Changes to a minibinder against an S1 motif domain-containing protein

The target is an S1 motif domain-containing protein from Bacillales.

Target sequence: MIYLLDPSGKKRWYFEVDEEGWAFRQILLDEGKESKISNQKKYDFFLSETELPLDDGTLLRITQEEFEEVWSRINKDQTERWVELKSKLPLGTKITGPIEVLYPQGVIVSIPVHDALAIADYDECAANYKNRNIHKGLNVTASITGYDEVNYWFVLGNPRVSDVQ

Starting binder sequence: MKKIKRLRGQIKDISPEDADELIDKIKELIKENPELYETGDEESFTVTLSSGATFEVSMNFRKNRIKVVDLDEDEIVMVIELE

Folding the sequences together gives this model.
Amino acid sequence: MIYLLDPSGKKRWYFEVDEEGWAFRQILLDEGKESKISNQKKYDFFLSETELPLDDGTLLRITQEEFEEVWSRINKDQTERWVELKSKLPLGTKITGPIEVLYPQGVIVSIPVHDALAIADYDECAANYKNRNIHKGLNVTASITGYDEVNYWFVLGNPRVSDVQ
Amino acid sequence: MKKIKRLRGQIKDISPEDADELIDKIKELIKENPELYETGDEESFTVTLSSGATFEVSMNFRKNRIKVVDLDEDEIVMVIELE
Repeated sequence: MIYLLDPSGKKRWYFEVDEEGWAFRQILLDEGKESKISNQKKYDFFLSETELPLDDGTLLRITQEEFEEVWSRINKDQTERWVELKSKLPLGTKITGPIEVLYPQGVIVSIPVHDALAIADYDECAANYKNRNIHKGLNVTASITGYDEVNYWFVLGNPRVSDVQ
Repeated sequence: MKKIKRLRGQIKDISPEDADELIDKIKELIKENPELYETGDEESFTVTLSSGATFEVSMNFRKNRIKVVDLDEDEIVMVIELE
């Protein structure tokens, strides 16, 4: 992973990208405004949908440690909520919820009853749905098999995709 | 012939029927434009759904990517990886 900074005066953009420039995590620090972060539904899943420039000098290369410090600071006040969510949704819990967005990491699913987010494998979701046409609004039924402690997402196993009822 | 590997992003405020129709129309555009496989040039198409919703679909087979722009919002709403 490559870590990038765009310092634009009062705005600072941080990106975690792959070697092709596709963003996996994103942060906006905007002076005097609420920070935006890519792991939350609140900002419409705030993540760049096009590759970032790596070679033209417009973005600064930073360390992973620099990125993680900012990421952890912005997510700090979600830590107690995350611990509470994990106690309510232990491993093996079955959930159903809608697809919210298709991220590079996988299919992001909401758990509306708990106001929580989960991630499922893209190929597993697509393989069990007609013509592989998975998109926002379809329902996923799955079991919780783990936790993404970086994004505060539940990890889903054995996902089944179905139409909106 | 190129095939869809995966979709990225979201199409906001779209009905399930329109989302399914859009993806199917993109698949037809892939089939109908085999010359782009060899040239690698980017080419754009206007896609109008039966609902009247309109999208610009920009295909780049060299980069294995399709970008979908909502013409009313002038924003990229989905990216499609090809294989």

All structures and effects on binding described here are computed predictions, with no laboratory measurement behind them.

Step 1. The starting binder, the initial template, receives p.Arg6Lys and p.Arg8Asp in its first strand. Arg6 hydrogen-bonds to the backbone of target Tyr103 and Pro104 and rests against Tyr122, while Arg8 lies on target Trp22 and Pro104. The pair is predicted to destabilize the complex greatly and is discarded. No reliable binding arrangement emerges. Lysine may fail to reproduce arginine's hydrogen bonds, or aspartate may suit the nonpolar rings poorly.

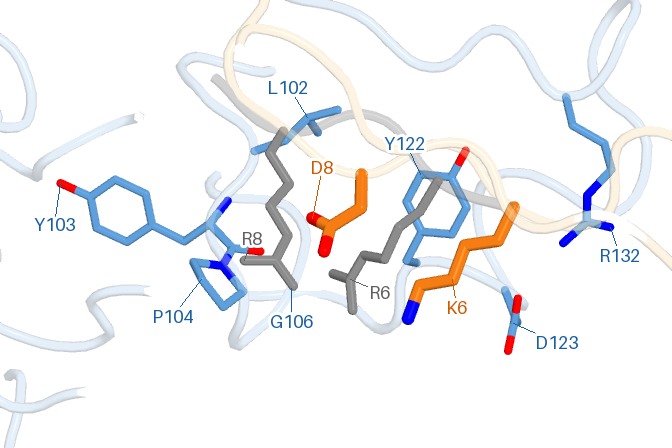
Binder p.Arg6Lys and p.Arg8Asp near target Tyr103, Pro104 and Tyr122, with old side chains gray, new ones orange and target residues blue. These views use one predicted model apiece and draw its polar contacts as dashes; the discussion ignores those that don't recur across predictions.

Step 2. In the binder's first helix, p.Ala19His replaces a methyl group that touches target His135. The predicted effect is positive, and this variant becomes the template. His19 contacts both Asn133 and His135 of the target, so its ring probably helps by covering more of that loop.

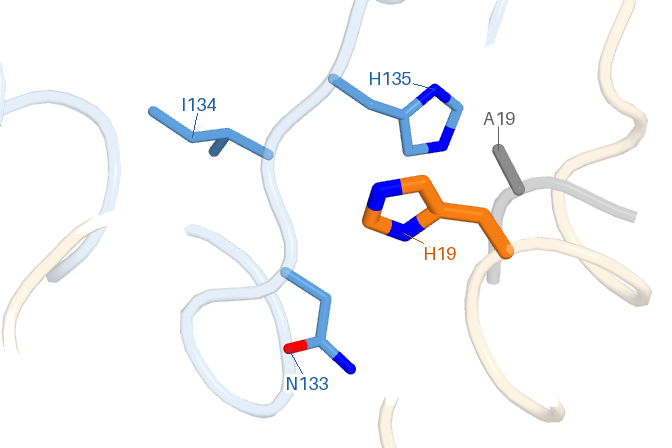
Binder p.Ala19His beside target Asn133, Ile134 and His135.

Step 3. The changes p.Arg8His and p.Ile23Tyr come together. Binder Arg8 lies on target Trp22 and Pro104, and Ile23, in the first helix, meets target Asn133. They are predicted to stabilize the complex, and both enter the template. Each new residue keeps the old partners, and Tyr23 adds a hydrogen bond to the backbone of target Asn131. Binder Gln10 also recovers hydrogen bonds to target Asp44 and Lys136, and binder Lys12 settles against Asp44. The added bonds may explain the gain, though neither change can be credited alone.

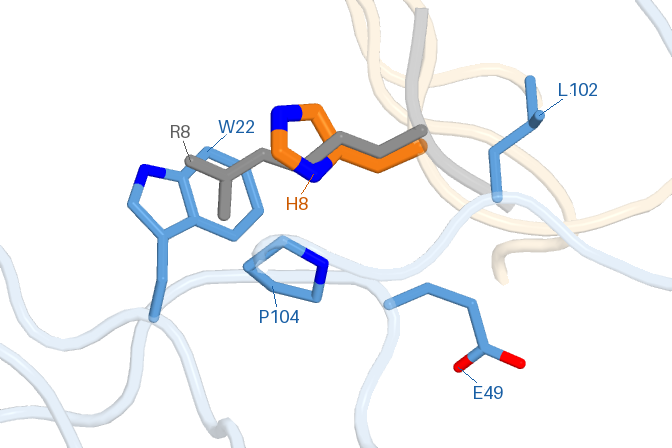
Binder p.Arg8His beside target Trp22 and Pro104.

Step 4. With p.Tyr23Asn, a small amide replaces the binder ring that lies on target Asn133 and bonds to the Asn131 backbone. The predicted effect is strongly negative, so Tyr23 stays. The binder can no longer be placed with confidence. Asparagine can form hydrogen bonds, but presumably lacks the reach and surface needed here.

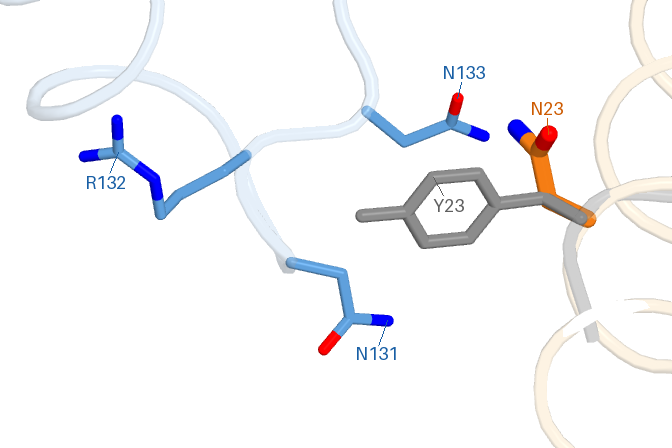
Binder p.Tyr23Asn, overlaid on the template's pose, with target Asn131, Arg132 and Asn133.

Step 5. The binder takes p.Lys5Asp in its first strand and p.Ile76Arg in its fifth. Lys5 only grazes target Tyr122 and Arg132, as Ile76 does target Glu49. A large destabilization is predicted, and the template stands. Asp5 bonds through its backbone to target Arg132 but sits near the like-charged Asp123, while Arg76 scarcely reaches target Asp44 and Glu49. Binder Arg65 gains a salt bridge to target Glu20, yet binder Arg6 and Gln10 lose their bonds to the target backbone at Tyr103 and Asp44. Repulsion at Asp5 is one plausible contributor.

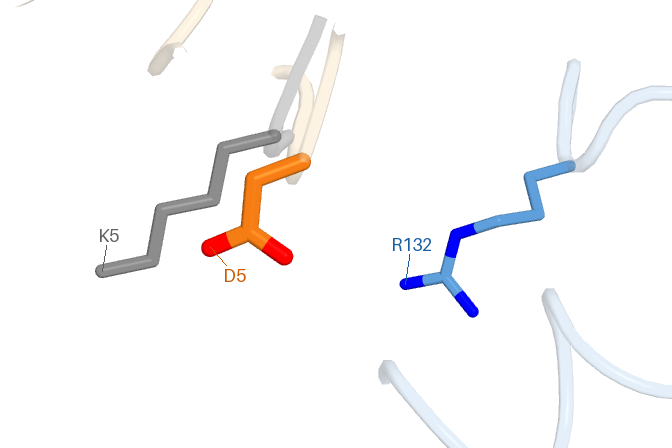
Binder p.Lys5Asp beside target Arg132.

Step 6. The change p.Asp20Glu lengthens an acid in the binder's first helix that hydrogen-bonds to target Asn133. The predicted effect is about neutral, and Asp20 is retained. Glu20 forms a salt bridge with target Lys130 instead, apparently trading one polar contact for another of similar worth.

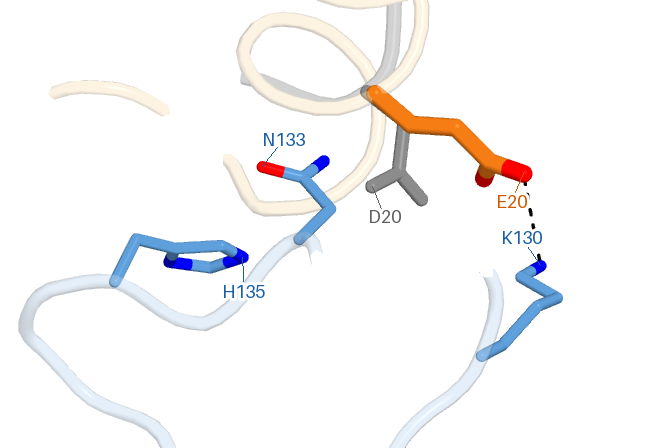
Binder p.Asp20Glu with target Lys130, Asn133 and His135.

Step 7. The loop after the binder's first strand receives p.Gly9Trp and p.Lys12His. Gly9 shares a backbone hydrogen bond with target Leu102, and Lys12 forms a salt bridge with target Asp44. Together the changes are predicted to destabilize the complex severely, and neither is kept. Trp9 touches target Leu102 and His135 but lacks the backbone bond, His12 finds no lasting partner, and binder Gln10 loses contacts with target Asp44, Val101 and Lys136. Bulk may displace the loop, and the missing charge may add to the cost.

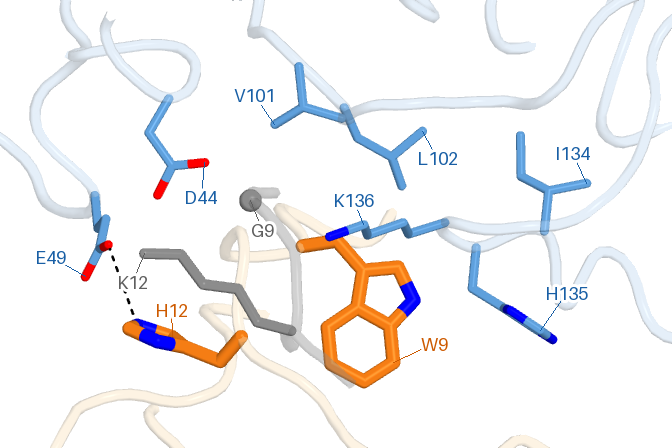
Binder p.Gly9Trp and p.Lys12His with target Asp44, Leu102 and His135.

Step 8. Binder Gly9, paired with the backbone of target Leu102, now changes alone through p.Gly9Asn. The predicted effect is large and negative, leaving glycine in place. Asn9 preserves the backbone bond and touches target Glu49. However, binder His8 parts from target Pro104, and binder Gln10 shifts from target Asp44 and Val101 toward His135. Both replacements of Gly9 come with disturbed neighbours, which suggests that the loop fits best with no side chain here.

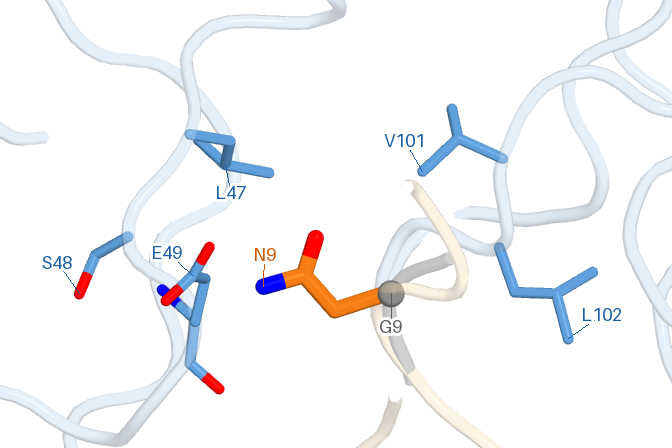
Binder p.Gly9Asn with target Glu49, Val101 and Leu102.

Step 9. In the same binder loop, p.Gln10Tyr replaces an amide that lies against target Val101 and Lys136 and hydrogen-bonds to Lys136 and the Asp44 backbone. This is predicted to destabilize the complex greatly, and Gln10 remains. Tyr10 keeps the packing and bonds to Asp44, but the bonds to that residue's backbone and to Lys136 disappear, as does the packing of binder Lys12 against Asp44. The rigid ring probably cannot match the amide's bonding geometry.

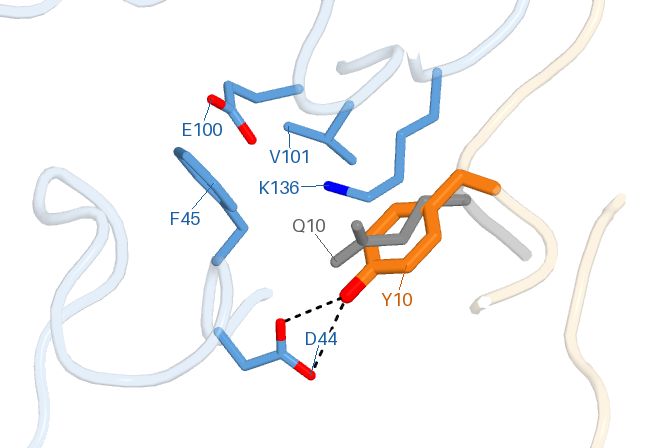
Binder p.Gln10Tyr with target Asp44, Val101 and Lys136.

Step 10. The binder's first helix takes p.Pro16Ala and p.Tyr23Leu. Pro16 brushes target His135, while Tyr23 engages target Asn131 and Asn133. The predicted effect is strongly negative, and the template is unchanged. Ala16 remains peripheral, and Leu23 touches Asn133 but has no hydroxyl to offer the Asn131 backbone. Losing that bond is the likelier cause, although an effect of removing proline cannot be excluded.

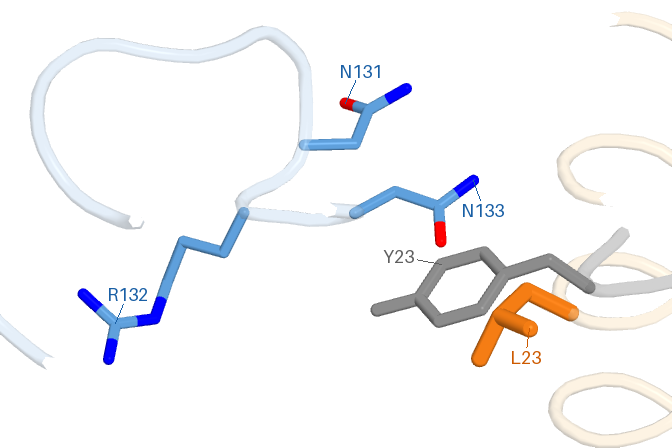
Binder p.Tyr23Leu with target Asn131, Arg132 and Asn133.

Step 11. Here p.Arg6Tyr accompanies p.Ile76Gly. Binder Arg6 bonds to the target backbone at Tyr103 and Pro104, whereas Ile76 has only marginal contact with target Glu49. The combination is predicted to destabilize the complex sharply and is dropped. Its placement is too uncertain to assign contacts. Loss of arginine's hydrogen-bond donors could be responsible, as could glycine loosening the fifth strand.

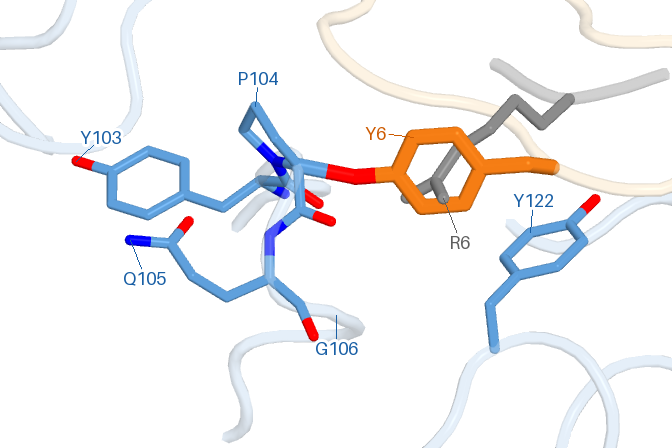
Binder p.Arg6Tyr near target Tyr103, Pro104 and Tyr122.

Step 12. The change p.Gln10Asn shortens the binder amide that contacts target Asp44, Val101 and Lys136. Predicted stability is essentially unchanged, and the template keeps glutamine. Asn10 bonds to the target backbone at Glu100 and Lys136 and nestles against Val101, His135 and Lys136. Unlike tyrosine, it finds other backbone partners, which probably compensate for those it gives up.

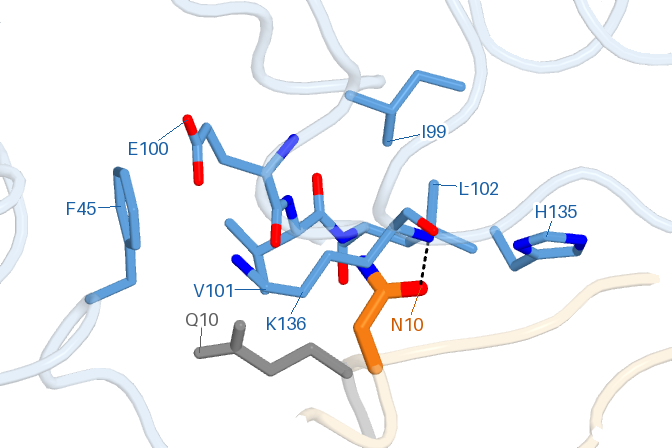
Binder p.Gln10Asn with target Glu100, Val101, His135 and Lys136.

Step 13. In the binder's first strand, p.Leu7Ile alters a residue whose backbone hydrogen-bonds to target Tyr122. The change is predicted to stabilize the complex and joins the template. Ile7 keeps that bond and adds nonpolar contact with target Leu102. Binder Gln10 loses a hydrogen bond to target Lys136, as do binder His19 and Asp20 to target Asn133. The new packing, perhaps aided by isoleucine's preference for strands, seems to outweigh these losses.

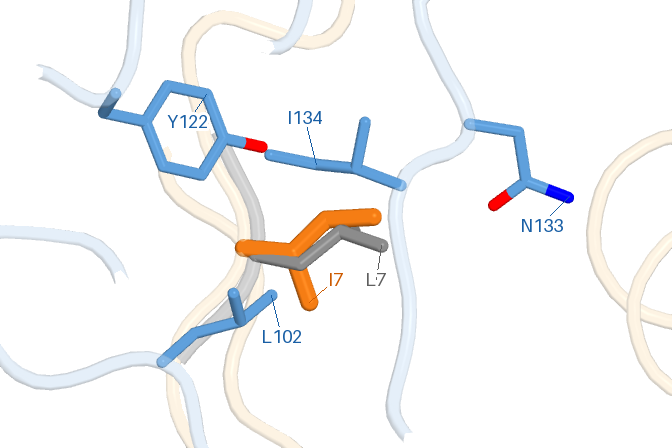
Binder p.Leu7Ile with target Leu102 and Tyr122.

Step 14. Binder Ile76, which now rests on target Thr50, is trimmed by p.Ile76Val. The predicted effect is negative, so isoleucine stays. Val76 only skims target Glu49 and Thr50, and binder Glu81 leaves target Trp22, although hydrogen bonds form elsewhere to target Arg132 and Asn133. Isoleucine's extra carbon probably helps seat the fifth strand.

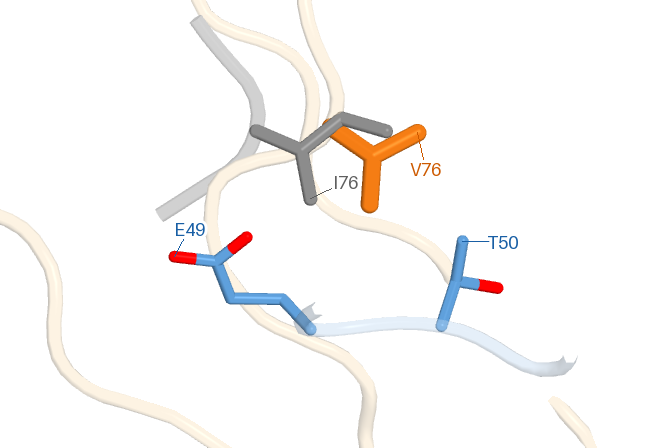
Binder p.Ile76Val with target Glu49 and Thr50.

Step 15. The binder receives p.Arg6Met and p.Gln10Pro. Both original side chains bond to the target backbone, Arg6 at Tyr103 and Pro104, and Gln10 at Asp44. A large negative effect is predicted, and neither change is adopted. No dependable complex is modelled. Neither new side chain can donate a hydrogen bond and proline may also distort the loop, but these causes cannot be separated.

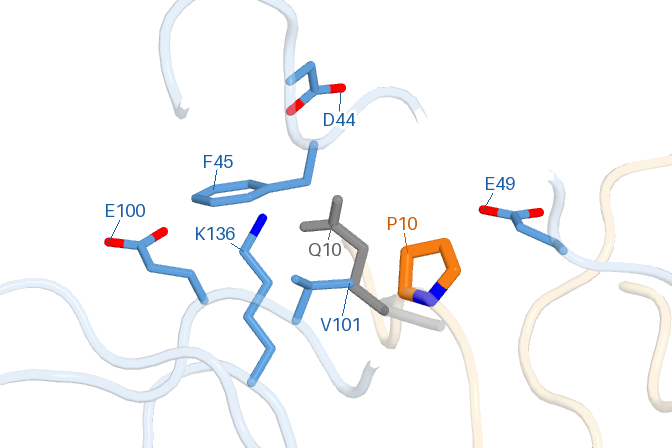
Binder p.Gln10Pro near target Asp44, Val101 and Lys136.

Step 16. The binder's first strand takes p.Lys5Glu and p.Ile7Val. Lys5 lightly touches target Tyr122 and Arg132, and Ile7 contacts target Leu102 and Tyr122. The pair is predicted to destabilize the complex greatly and is set aside. Both positions keep their contacts, which therefore explain little. Binder Arg6 loses its bond to target Tyr103, though other polar contacts appear. That loss also occurs in step 5, so an acid at binder position 5 may unsettle its neighbour.

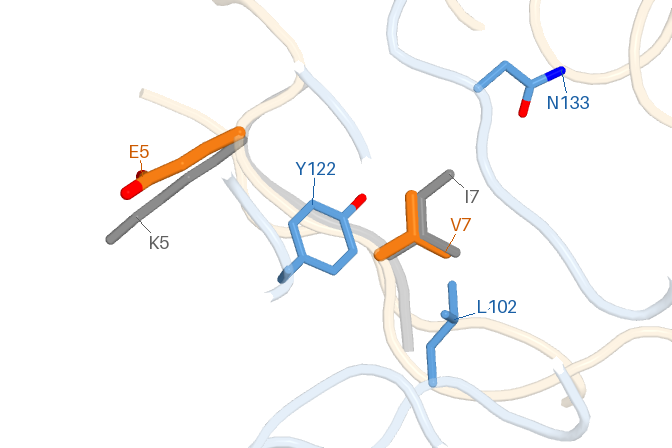
Binder p.Ile7Val and p.Lys5Glu with target Leu102, Tyr122 and Asn133.

The best design is the template from step 13, carrying p.Leu7Ile, p.Arg8His, p.Ala19His and p.Ile23Tyr. Its interface is modelled with confidence, and its complex is predicted to be far more stable than the starting one.

Final binder sequence: MKKIKRIHGQIKDISPEDHDELYDKIKELIKENPELYETGDEESFTVTLSSGATFEVSMNFRKNRIKVVDLDEDEIVMVIELE

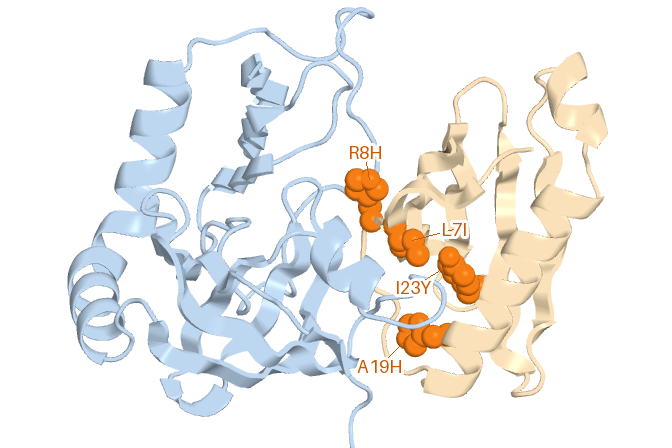
The whole final complex, with the target pale blue, the binder pale orange and side chains that differ from the start as orange spheres.

Against this target, the predictions favor a binder whose first strand and adjoining loop hydrogen-bond to the target backbone. They favor arginine at binder position 6 for target Tyr103 and Pro104, isoleucine at 7 against Leu102, glycine at 9, and an amide, glutamine or asparagine, at 10. Binder His8 on target Trp22 and Pro104, and binder Lys12 opposite target Asp44, fit this arrangement, though neither is tested alone.

In the binder's helix, the predictions favor rings that reach the target loop from Asn131 to His135: histidine at 19 and tyrosine at 23, with either acid tolerated at 20. In the fifth strand they favor isoleucine at 76 against target Thr50. They disfavor a side chain at binder position 9, tyrosine at 10, and shorter side chains at 23 or 76. Replacing Arg6 or placing an acid at position 5 also looks unfavorable, although that evidence comes only from paired changes.